Engineer: The site has a methionine exposed on a strand, with charged and polar residues around it. It belongs to a DUF3237 family protein from Bacillales, possibly one domain of it, and the binder is an antibody Fv.

Target: MPKLLYKISGRFVKIDEIGNIPGGERKNFHFMGDCEGEQLKGTLRGVDYALTKDGTVHIHIHELFTTDQGEKITIERNGHSLPSEDPDMILLEGTGRAGTGSSRLAWLNEVPIVWKAWINRKDVHFSAEVYHS

Starting design: VH: EVQLQESGPSLVKPSQTLSLTCSVTGDAVADYQWSWIRKFPGNKLEYMGYINYEGDTYYHPSLKSRISITRDTSKNQYYLQLNSVTTEDTATYYCARALLQYWGQGTSVTVSS VL: DIVLTQSPATLSVTPGDSVSLSCRASQSVDLDLHWYQQKSHESPRLLIKYALMLISGIPSRFSGSGSGTDFTLSINSVETEDFGMYFCQQTDSTPSTFGGGTKLEIK

Folding the sequences together gives this model.
């Protein structure tokens, strides 16, 4: 059963418009967020190397999570957009892996991650939830 | 709520060792990264170094030969030791938690003969 | 070491004015730039982390912008409690460094 690890309250900070490449339209979305979770509180930032093809956004994210304790966690997430009933909302889901040299958080190195995200097209802000699968 | 308070001498003679204590309440010293920062006359701030949650230290290169940061997790305190001080070490010294969100009130130290 | 240059050194304003404070880095620090306020006889207070993120409890009239080498702290409609020193800090490269400060004072 998936267990919630943390929630992200995030914002987009910069977009690199790459344009059309073989395989689709590429944009790099730079983002930051505050994270709240029982064992994982802190700030994260990352880049989504998004590729849009045939109406689906394919997600590839590299993140750095810095905990309130000062620990650093690298996170790689992959995912895709889902059909949405609300034209202003983009729904995302996917999987991921974390890595850290922290002794307290070494269990993260063994744990696959699943995640969901909600983006309002009219807002620079987004929400996400990250789970231990 | 996290609170930090510096303590130690306000006057130190040149060539002596400056020793300061940061007393922490609210969070365990063992669990976080803790820093020392100083503010010189004229409003110049210098990041001196830290001790992290694993007890590893980082020191500003210009201070590395004479600085030591240590902790006592049973007393919930961490410490600054600065050897061989000169009048150029006259400053207000602050303890702070990582990403400097929580600061002590600061302690003024004068190095003078 | 990365040098952070803050300008202006002193900014004299009337309460209600909107102001912008500049911090320029000698090389890119990406988004690893933080803003502090320090009032007389007080400790520094973190306002903005990672160039853009307002710290919980800081009034929304404060905002940050920029990335790389050019950063701005903005105060929309300055209040009397806002007068004091403002410092930027980079944490991209060791050693971490601070700017020389901007004094915000009443006109």
């Amino acid at each position: 059963m998936p267990k919630l690890l943390y929630k992200i309250s995030g914002r987009f900070v910069k977009i690199d418009e790459i344009g059309n490449i073989p395989g689709g339209e590429r944009k790099n979305f730079h983002f930051m967020g505050d994270c709240e979770g029982e064992q994982l509180k802190g700030t994260l930032r990352g880049v989504d190397y998004a590729l849009t093809k045939d109406g689906t956004v394919h997600i590839h994210i590299h993140e750095l999570f810095t905990t309130d304790q000062g620990e650093k966690i690298t996170i790689e997430r992959n995912g895709h957009s889902l059909p949405s009933e609300d034209p202003d909302m983009i729904l995302l889901e996917g999987t991921g892996r974390a890595g850290t040299g922290s002794s307290r958080l070494a269990w993260l190195n063994e744990v696959p991650i699943v995640w969901k995200a909600w983006i309002n097209r009219k807002d620079v802000h987004f929400s996400a939830e990250v789970y231990h699968s | 709520e996290v609170q930090l308070q510096e303590s130690g001498p306000s006057l130190v003679k040149p060539s002596q060792t400056l020793s300061l204590t940061c007393s922490v309440t609210g969070d365990a010293v063992a669990d976080y990264q803790w820093s020392w920062i100083r503010k010189f006359p004229g409003n110049k701030l210098e990041y001196m170094g830290y001790i992290n949650y694993e007890g590893d230290t980082y020191y500003h290169p210009s201070l590395k030969s004479r600085i030591s940061i240590t902790r006592d997790t049973s007393k919930n305190q961490y410490y600054l030791q600065l050897n061989s001080v000169t009048t150029e070490d006259t400053a207000t010294y602050y303890c702070a938690r990582a990403l400097l969100q929580y600061w002590g009130q600061g302690t003024s130290v004068t190095v003078s003969s | 070491d990365i040098v952070l240059t803050q300008s202006p050194a002193t900014l004299s304003v009337t309460p209600g004015d909107s102001v912008s404070l500049s911090c320029r880095a000698s090389q890119s620090v990406d988004l690893d730039l933080h803003w502090y306020q320090q009032k007389s006889h007080e400790s520094p207070r973190l306002l903005i982390k990672y160039a853009l993120m307002l710290i919980s409890g800081i009034p929304s009239r404060f905002s940050g912008s920029g990335s790389g080498t050019d950063f701005t702290l903005s105060i929309n409609s300055v209040e009397t409690e806002d007068f004091g020193m403002y410092f930027c800090q980079q944490t991209d490269s060791t050693p971490s460094t601070f700017g020389g400060g901007t004094k915000l004072e009443i006109k």

Where does the binder sit?

Analyst: Numbering sequentially along each chain, the light chain (LC) covers that methionine, target M32, and nearby V13, D34, T43 and R45. The heavy chain (HC) meets target D68, Q69, E71 and S103. Every structure and outcome here is computed, with no binding measured. Each mutant is built on and compared with the incumbent, the best design so far.

Engineer: True or false: HC R97I/LC L52V changes binding very little.

Analyst: False; predicted binding deteriorates sharply. HC R97 grazes target D68, and LC L52 rests against target V13. Isoleucine removes a positive charge near an acid, and valine shortens a hydrophobic contact. Either could matter, but the mutant has no reliable pose to inspect.

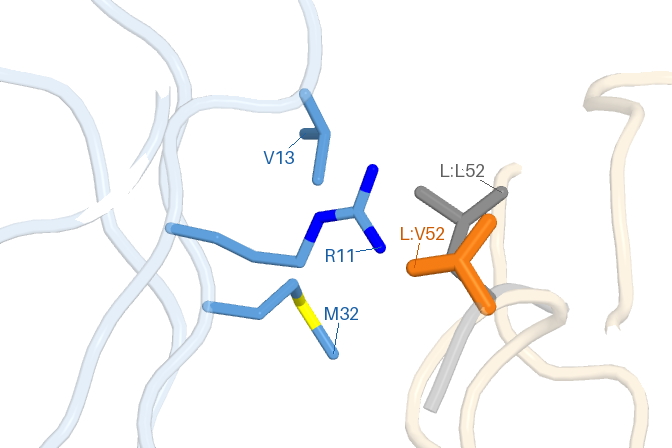
LC L52V near target R11, V13 and M32, with the old side chain gray, the new one orange and the target's residues blue. Only one of the repeated predictions is pictured each time, with dashes for its possible hydrogen bonds; the description keeps to bonds found in a majority of the models.

Engineer: How does HC E54D/LC L31Y change binding?

Analyst: It boosts predicted binding, making this the incumbent. LC L31 only brushes target M32 and R45, whereas tyrosine packs against M32, and aromatic rings suit methionine. That plausibly outweighs the hydrogen bond to target S103 that the shorter HC D54 gives up here.

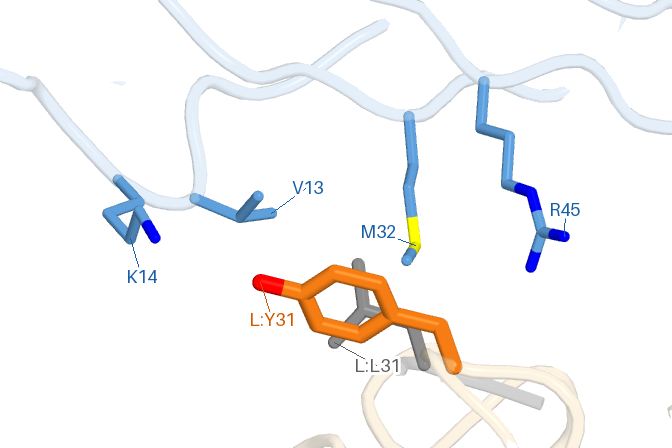
LC L31Y near target V13, K14, M32 and R45.

Engineer: Is HC Y53K/LC Y50F likely to be harmful?

Analyst: Yes, it is predicted to be very harmful. HC Y53 lies against target E71, and LC Y50 against target M32 and T43. Lysine might be expected to suit the glutamate, and phenylalanine drops only a hydroxyl, yet no dependable complex emerges. The blame cannot be divided.

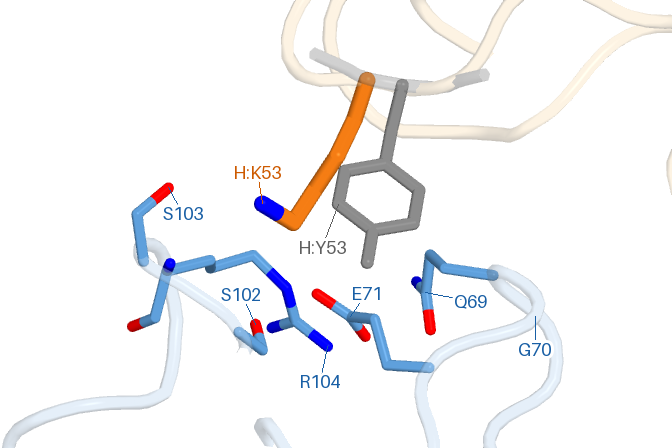
HC Y53K near target Q69, G70, E71, S102, S103 and R104.

Engineer: True or false: HC Y32E/LC Y31G makes little difference.

Analyst: False; modelled binding falls steeply, leaving the pose uncertain. HC Y32 packs against target D68 and Q69, so glutamate would put like charges together. Glycine also removes the LC ring that covers target M32.

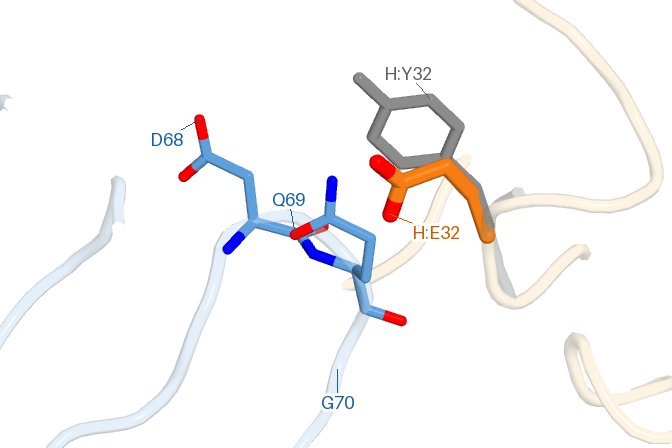
HC Y32E, overlaid on the earlier design's pose, near target D68, Q69 and G70.

Engineer: What does HC W34R/LC V29I do?

Analyst: It improves predicted binding, and both mutations carry forward. Neither position touches the target steadily before or after, so contacts do not explain the gain. An indirect effect on loop shape is possible.

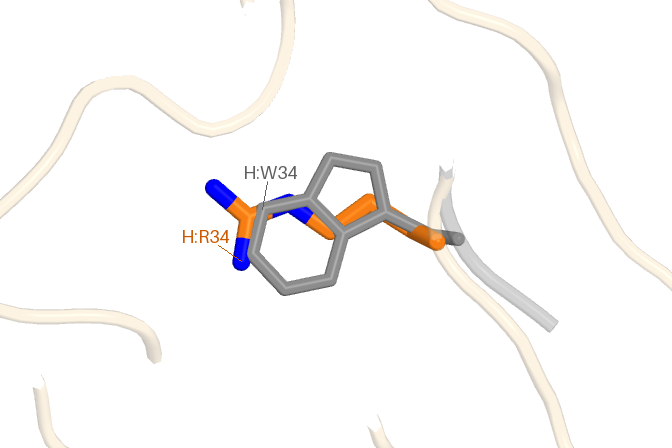
HC W34R, with no target residue close enough to draw.

Engineer: Is HC Y32G/LC K49Q likely to hurt?

Analyst: Yes, badly, in the prediction. LC K49, a framework residue, forms a salt bridge with target D34 and a hydrogen bond to T43. Glutamine has no charge to offer D34, while glycine strips away the HC ring beside target D68 and Q69. The mutant finds no convincing pose.

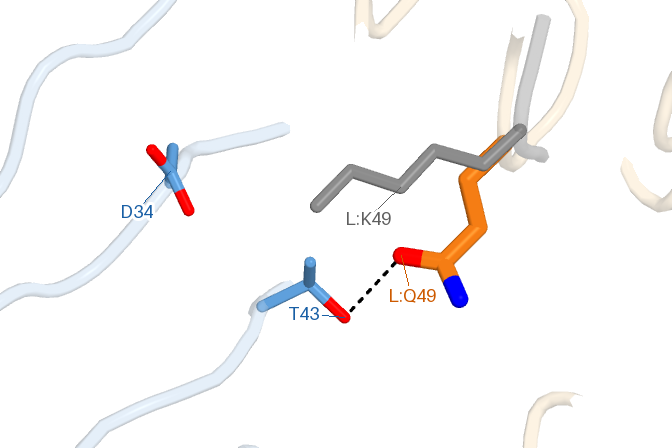
LC K49Q near target D34 and T43.

Engineer: True or false: HC D31S/LC D32N leaves binding much the same.

Analyst: False; predicted binding weakens. HC position 31 skims target Q69 either way. LC D32 loses its salt bridge to target R45 on becoming the similarly sized but neutral asparagine. That is the likelier cause, even though LC Y31 now leans on R45.

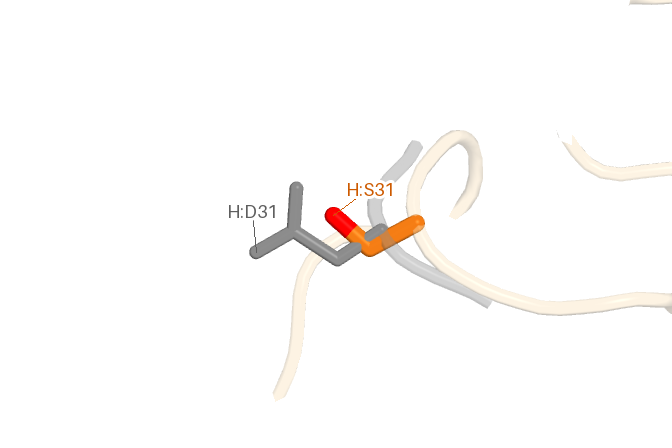
HC D31S, with no target residue close enough to draw.

Engineer: How does HC Y53L/L99Q affect binding?

Analyst: It strengthens computed binding and becomes the incumbent. HC L53 keeps the packing that tyrosine now has with target Q69 and E71, so a ring seems unnecessary there. HC L99 has no steady contact, but glutamine reaches target D68, a suitably polar neighbor, and HC A98 settles against Q69. The gain belongs to the pair.

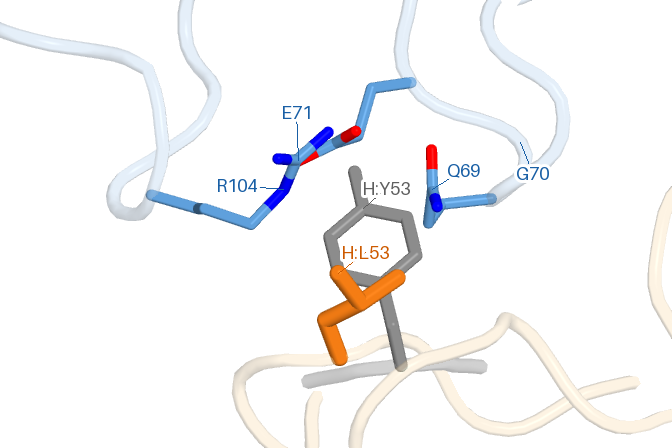
HC Y53L near target Q69, G70, E71 and R104.

Engineer: Is LC D92N/T94E likely to be harmful?

Analyst: No, it is predicted to be about neutral, and the incumbent stays. Both positions lie in CDR-L3 and make no lasting target contact in either form, which may be why moving a negative charge matters so little.

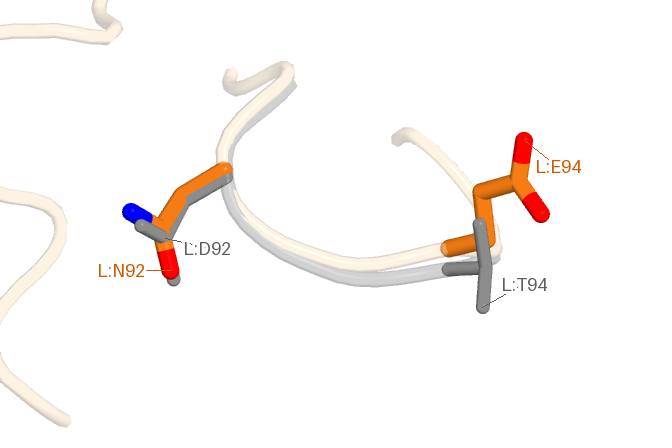
LC D92N/T94E, with no target residue close enough to draw.

Engineer: True or false: LC D30M/D32Y barely alters binding.

Analyst: False; predicted binding drops heavily. In the incumbent, both aspartates form salt bridges with target R45. Methionine and tyrosine add bulk and remove those charges, which probably explains why no trustworthy pose remains.

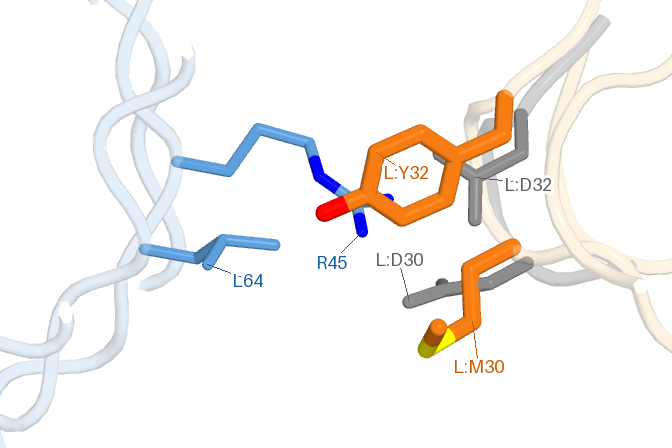
LC D30M/D32Y, overlaid on the earlier design's pose, near target R45 and L64.

Engineer: What is the effect of HC N52D/D56N/Q101M?

Analyst: Predicted binding improves, and all of these join the incumbent. An acid and an amide trade places in CDR-H2, and CDR-H3 gains a methionine. None contacts the target steadily before or after, so the interface offers no explanation.

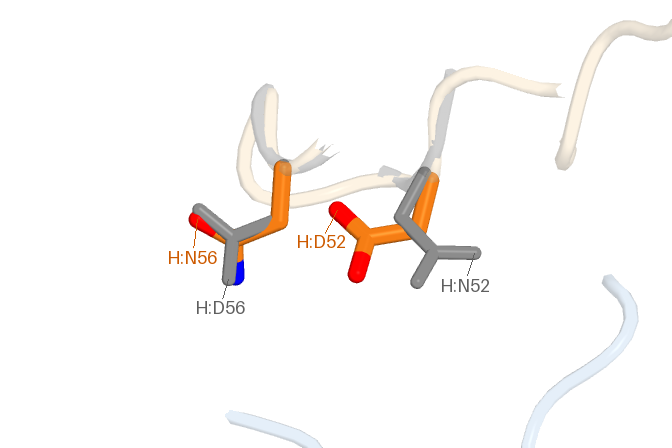
HC N52D/D56N, with no target residue close enough to draw.

Engineer: Is HC D31E/LC D32E likely to do damage?

Analyst: No, the prediction is roughly neutral, so the incumbent stands. HC position 31 still just grazes target Q69. LC E32 keeps the salt bridge to target R45 and packs against it, as LC Y50 now does too. Set beside the asparagine mutant, this suggests that charge matters more than length.

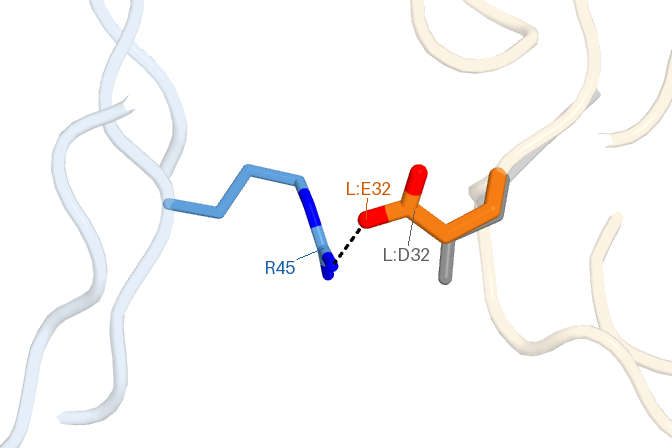
LC D32E near target R45.

Engineer: True or false: LC D30G/K49Q has little effect on binding.

Analyst: False; modelled binding is far weaker. Glycine gives up the salt bridge to target R45. Glutamine loses the bridge to D34 and the hydrogen bond to T43, which it hardly reaches. LC M53 also leaves target T43, and HC Q99 leaves D68. A hydrogen bond gained between HC D54 and the target S103 backbone apparently cannot compensate.

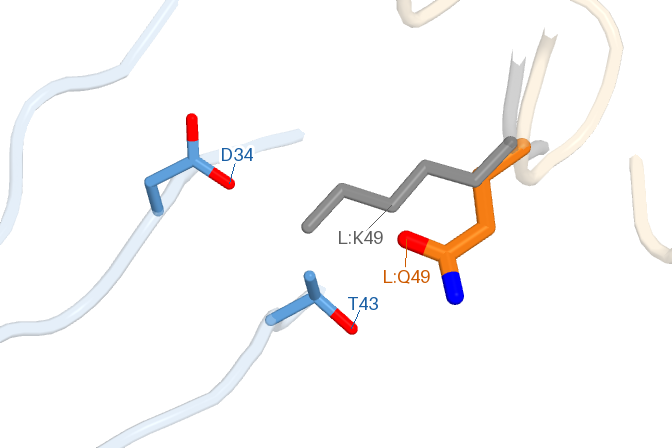
LC K49Q near target D34 and T43.

Engineer: How does HC D31L/LC L52M change things?

Analyst: It erodes predicted binding. HC position 31 remains at the fringe of target Q69, and LC M52 covers target V13 and M32 just as leucine does. The contacts do not account for the loss, though methionine's flexibility or a hydrophobic group at a polar edge might.

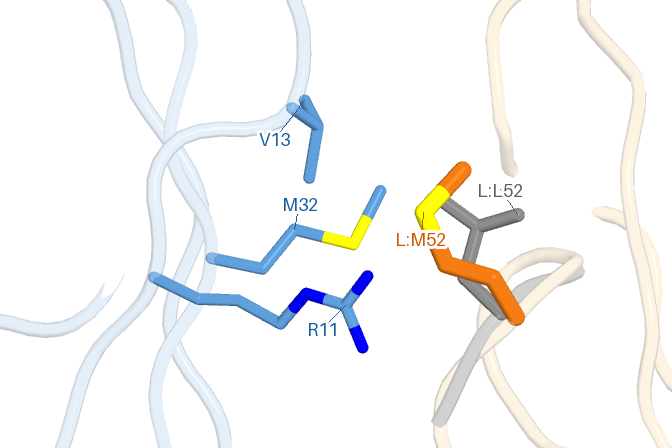
LC L52M near target R11, V13 and M32.

Engineer: Is LC Y31S/Y50F likely to be harmful?

Analyst: Yes, the predicted loss is large. LC Y31 spans target V13 and M32, while serine scarcely reaches M32. LC F50 keeps the packing on target M32 and T43, and HC D54 gains a hydrogen bond to the target S103 backbone. The missing ring is the visible loss, but the missing hydroxyl may contribute.

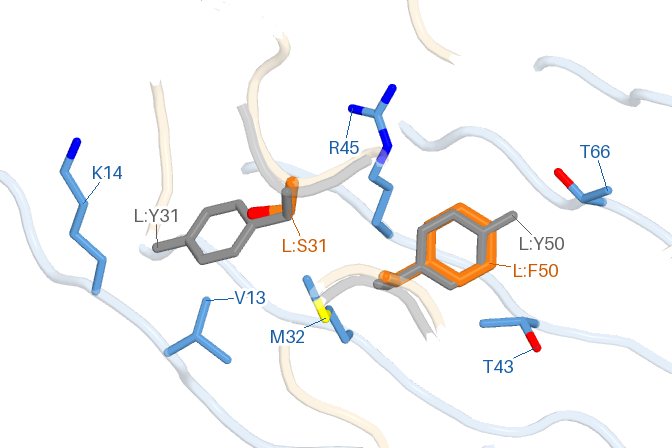
LC Y31S/Y50F near target V13, K14, M32, T43, R45 and T66.

Engineer: True or false: HC A98V/LC Y50F changes binding very little.

Analyst: False; predicted binding declines. HC V98 adds target G70 to alanine's contact with Q69, and LC F50 adds target T66 to M32 and T43. However, HC Q99 slips off target D68, and LC Y31 off V13. The new contacts may come at the expense of the overall fit.

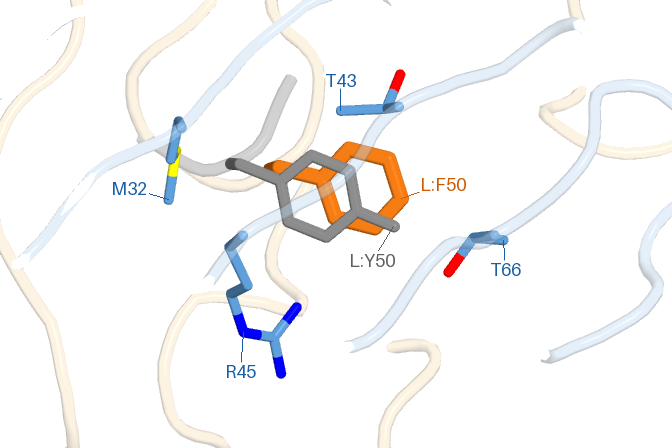
LC Y50F near target M32, T43, R45 and T66.

Engineer: Which design comes out best overall?

Analyst: The one carrying HC W34R/N52D/Y53L/E54D/D56N/L99Q/Q101M and LC V29I/L31Y. It is predicted to bind far better than the start, with a confidently modelled interface.

Final design: VH: EVQLQESGPSLVKPSQTLSLTCSVTGDAVADYQRSWIRKFPGNKLEYMGYIDLDGNTYYHPSLKSRISITRDTSKNQYYLQLNSVTTEDTATYYCARAQLMYWGQGTSVTVSS VL: DIVLTQSPATLSVTPGDSVSLSCRASQSIDYDLHWYQQKSHESPRLLIKYALMLISGIPSRFSGSGSGTDFTLSINSVETEDFGMYFCQQTDSTPSTFGGGTKLEIK

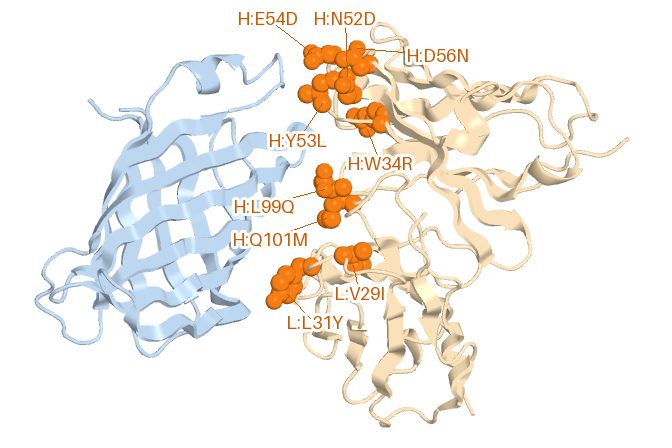
The whole final complex, with the target pale blue, the binder pale orange and side chains that differ from the start as orange spheres.

Engineer: So what does this target want from a binder?

Analyst: The predictions favor aromatic and hydrophobic cover over target V13 and M32, supplied by LC Y31, Y50, L52 and M53, with complementary charges alongside. Target R45 is best met by acids at LC 30 and 32, with aspartate or glutamate serving at 32. Target D34 and T43 suit the lysine at LC 49.

Around target D68, Q69 and E71, they favor a ring at HC 32, leucine or tyrosine at 53, a small alanine at 98 and a polar glutamine at 99. In the final model, HC Q33 also makes a backbone-to-backbone hydrogen bond with target Q69, and HC D54 bonds to target S103, though not in every related model.

They argue against neutralizing the salt bridges, shrinking LC Y31, replacing HC Y32 with glycine or an acid, and dropping the LC Y50 hydroxyl. Mutants that alter LC L52 or HC R97 also fare worse. Every mutation comes with at least one other, so these preferences for individual positions remain inferences.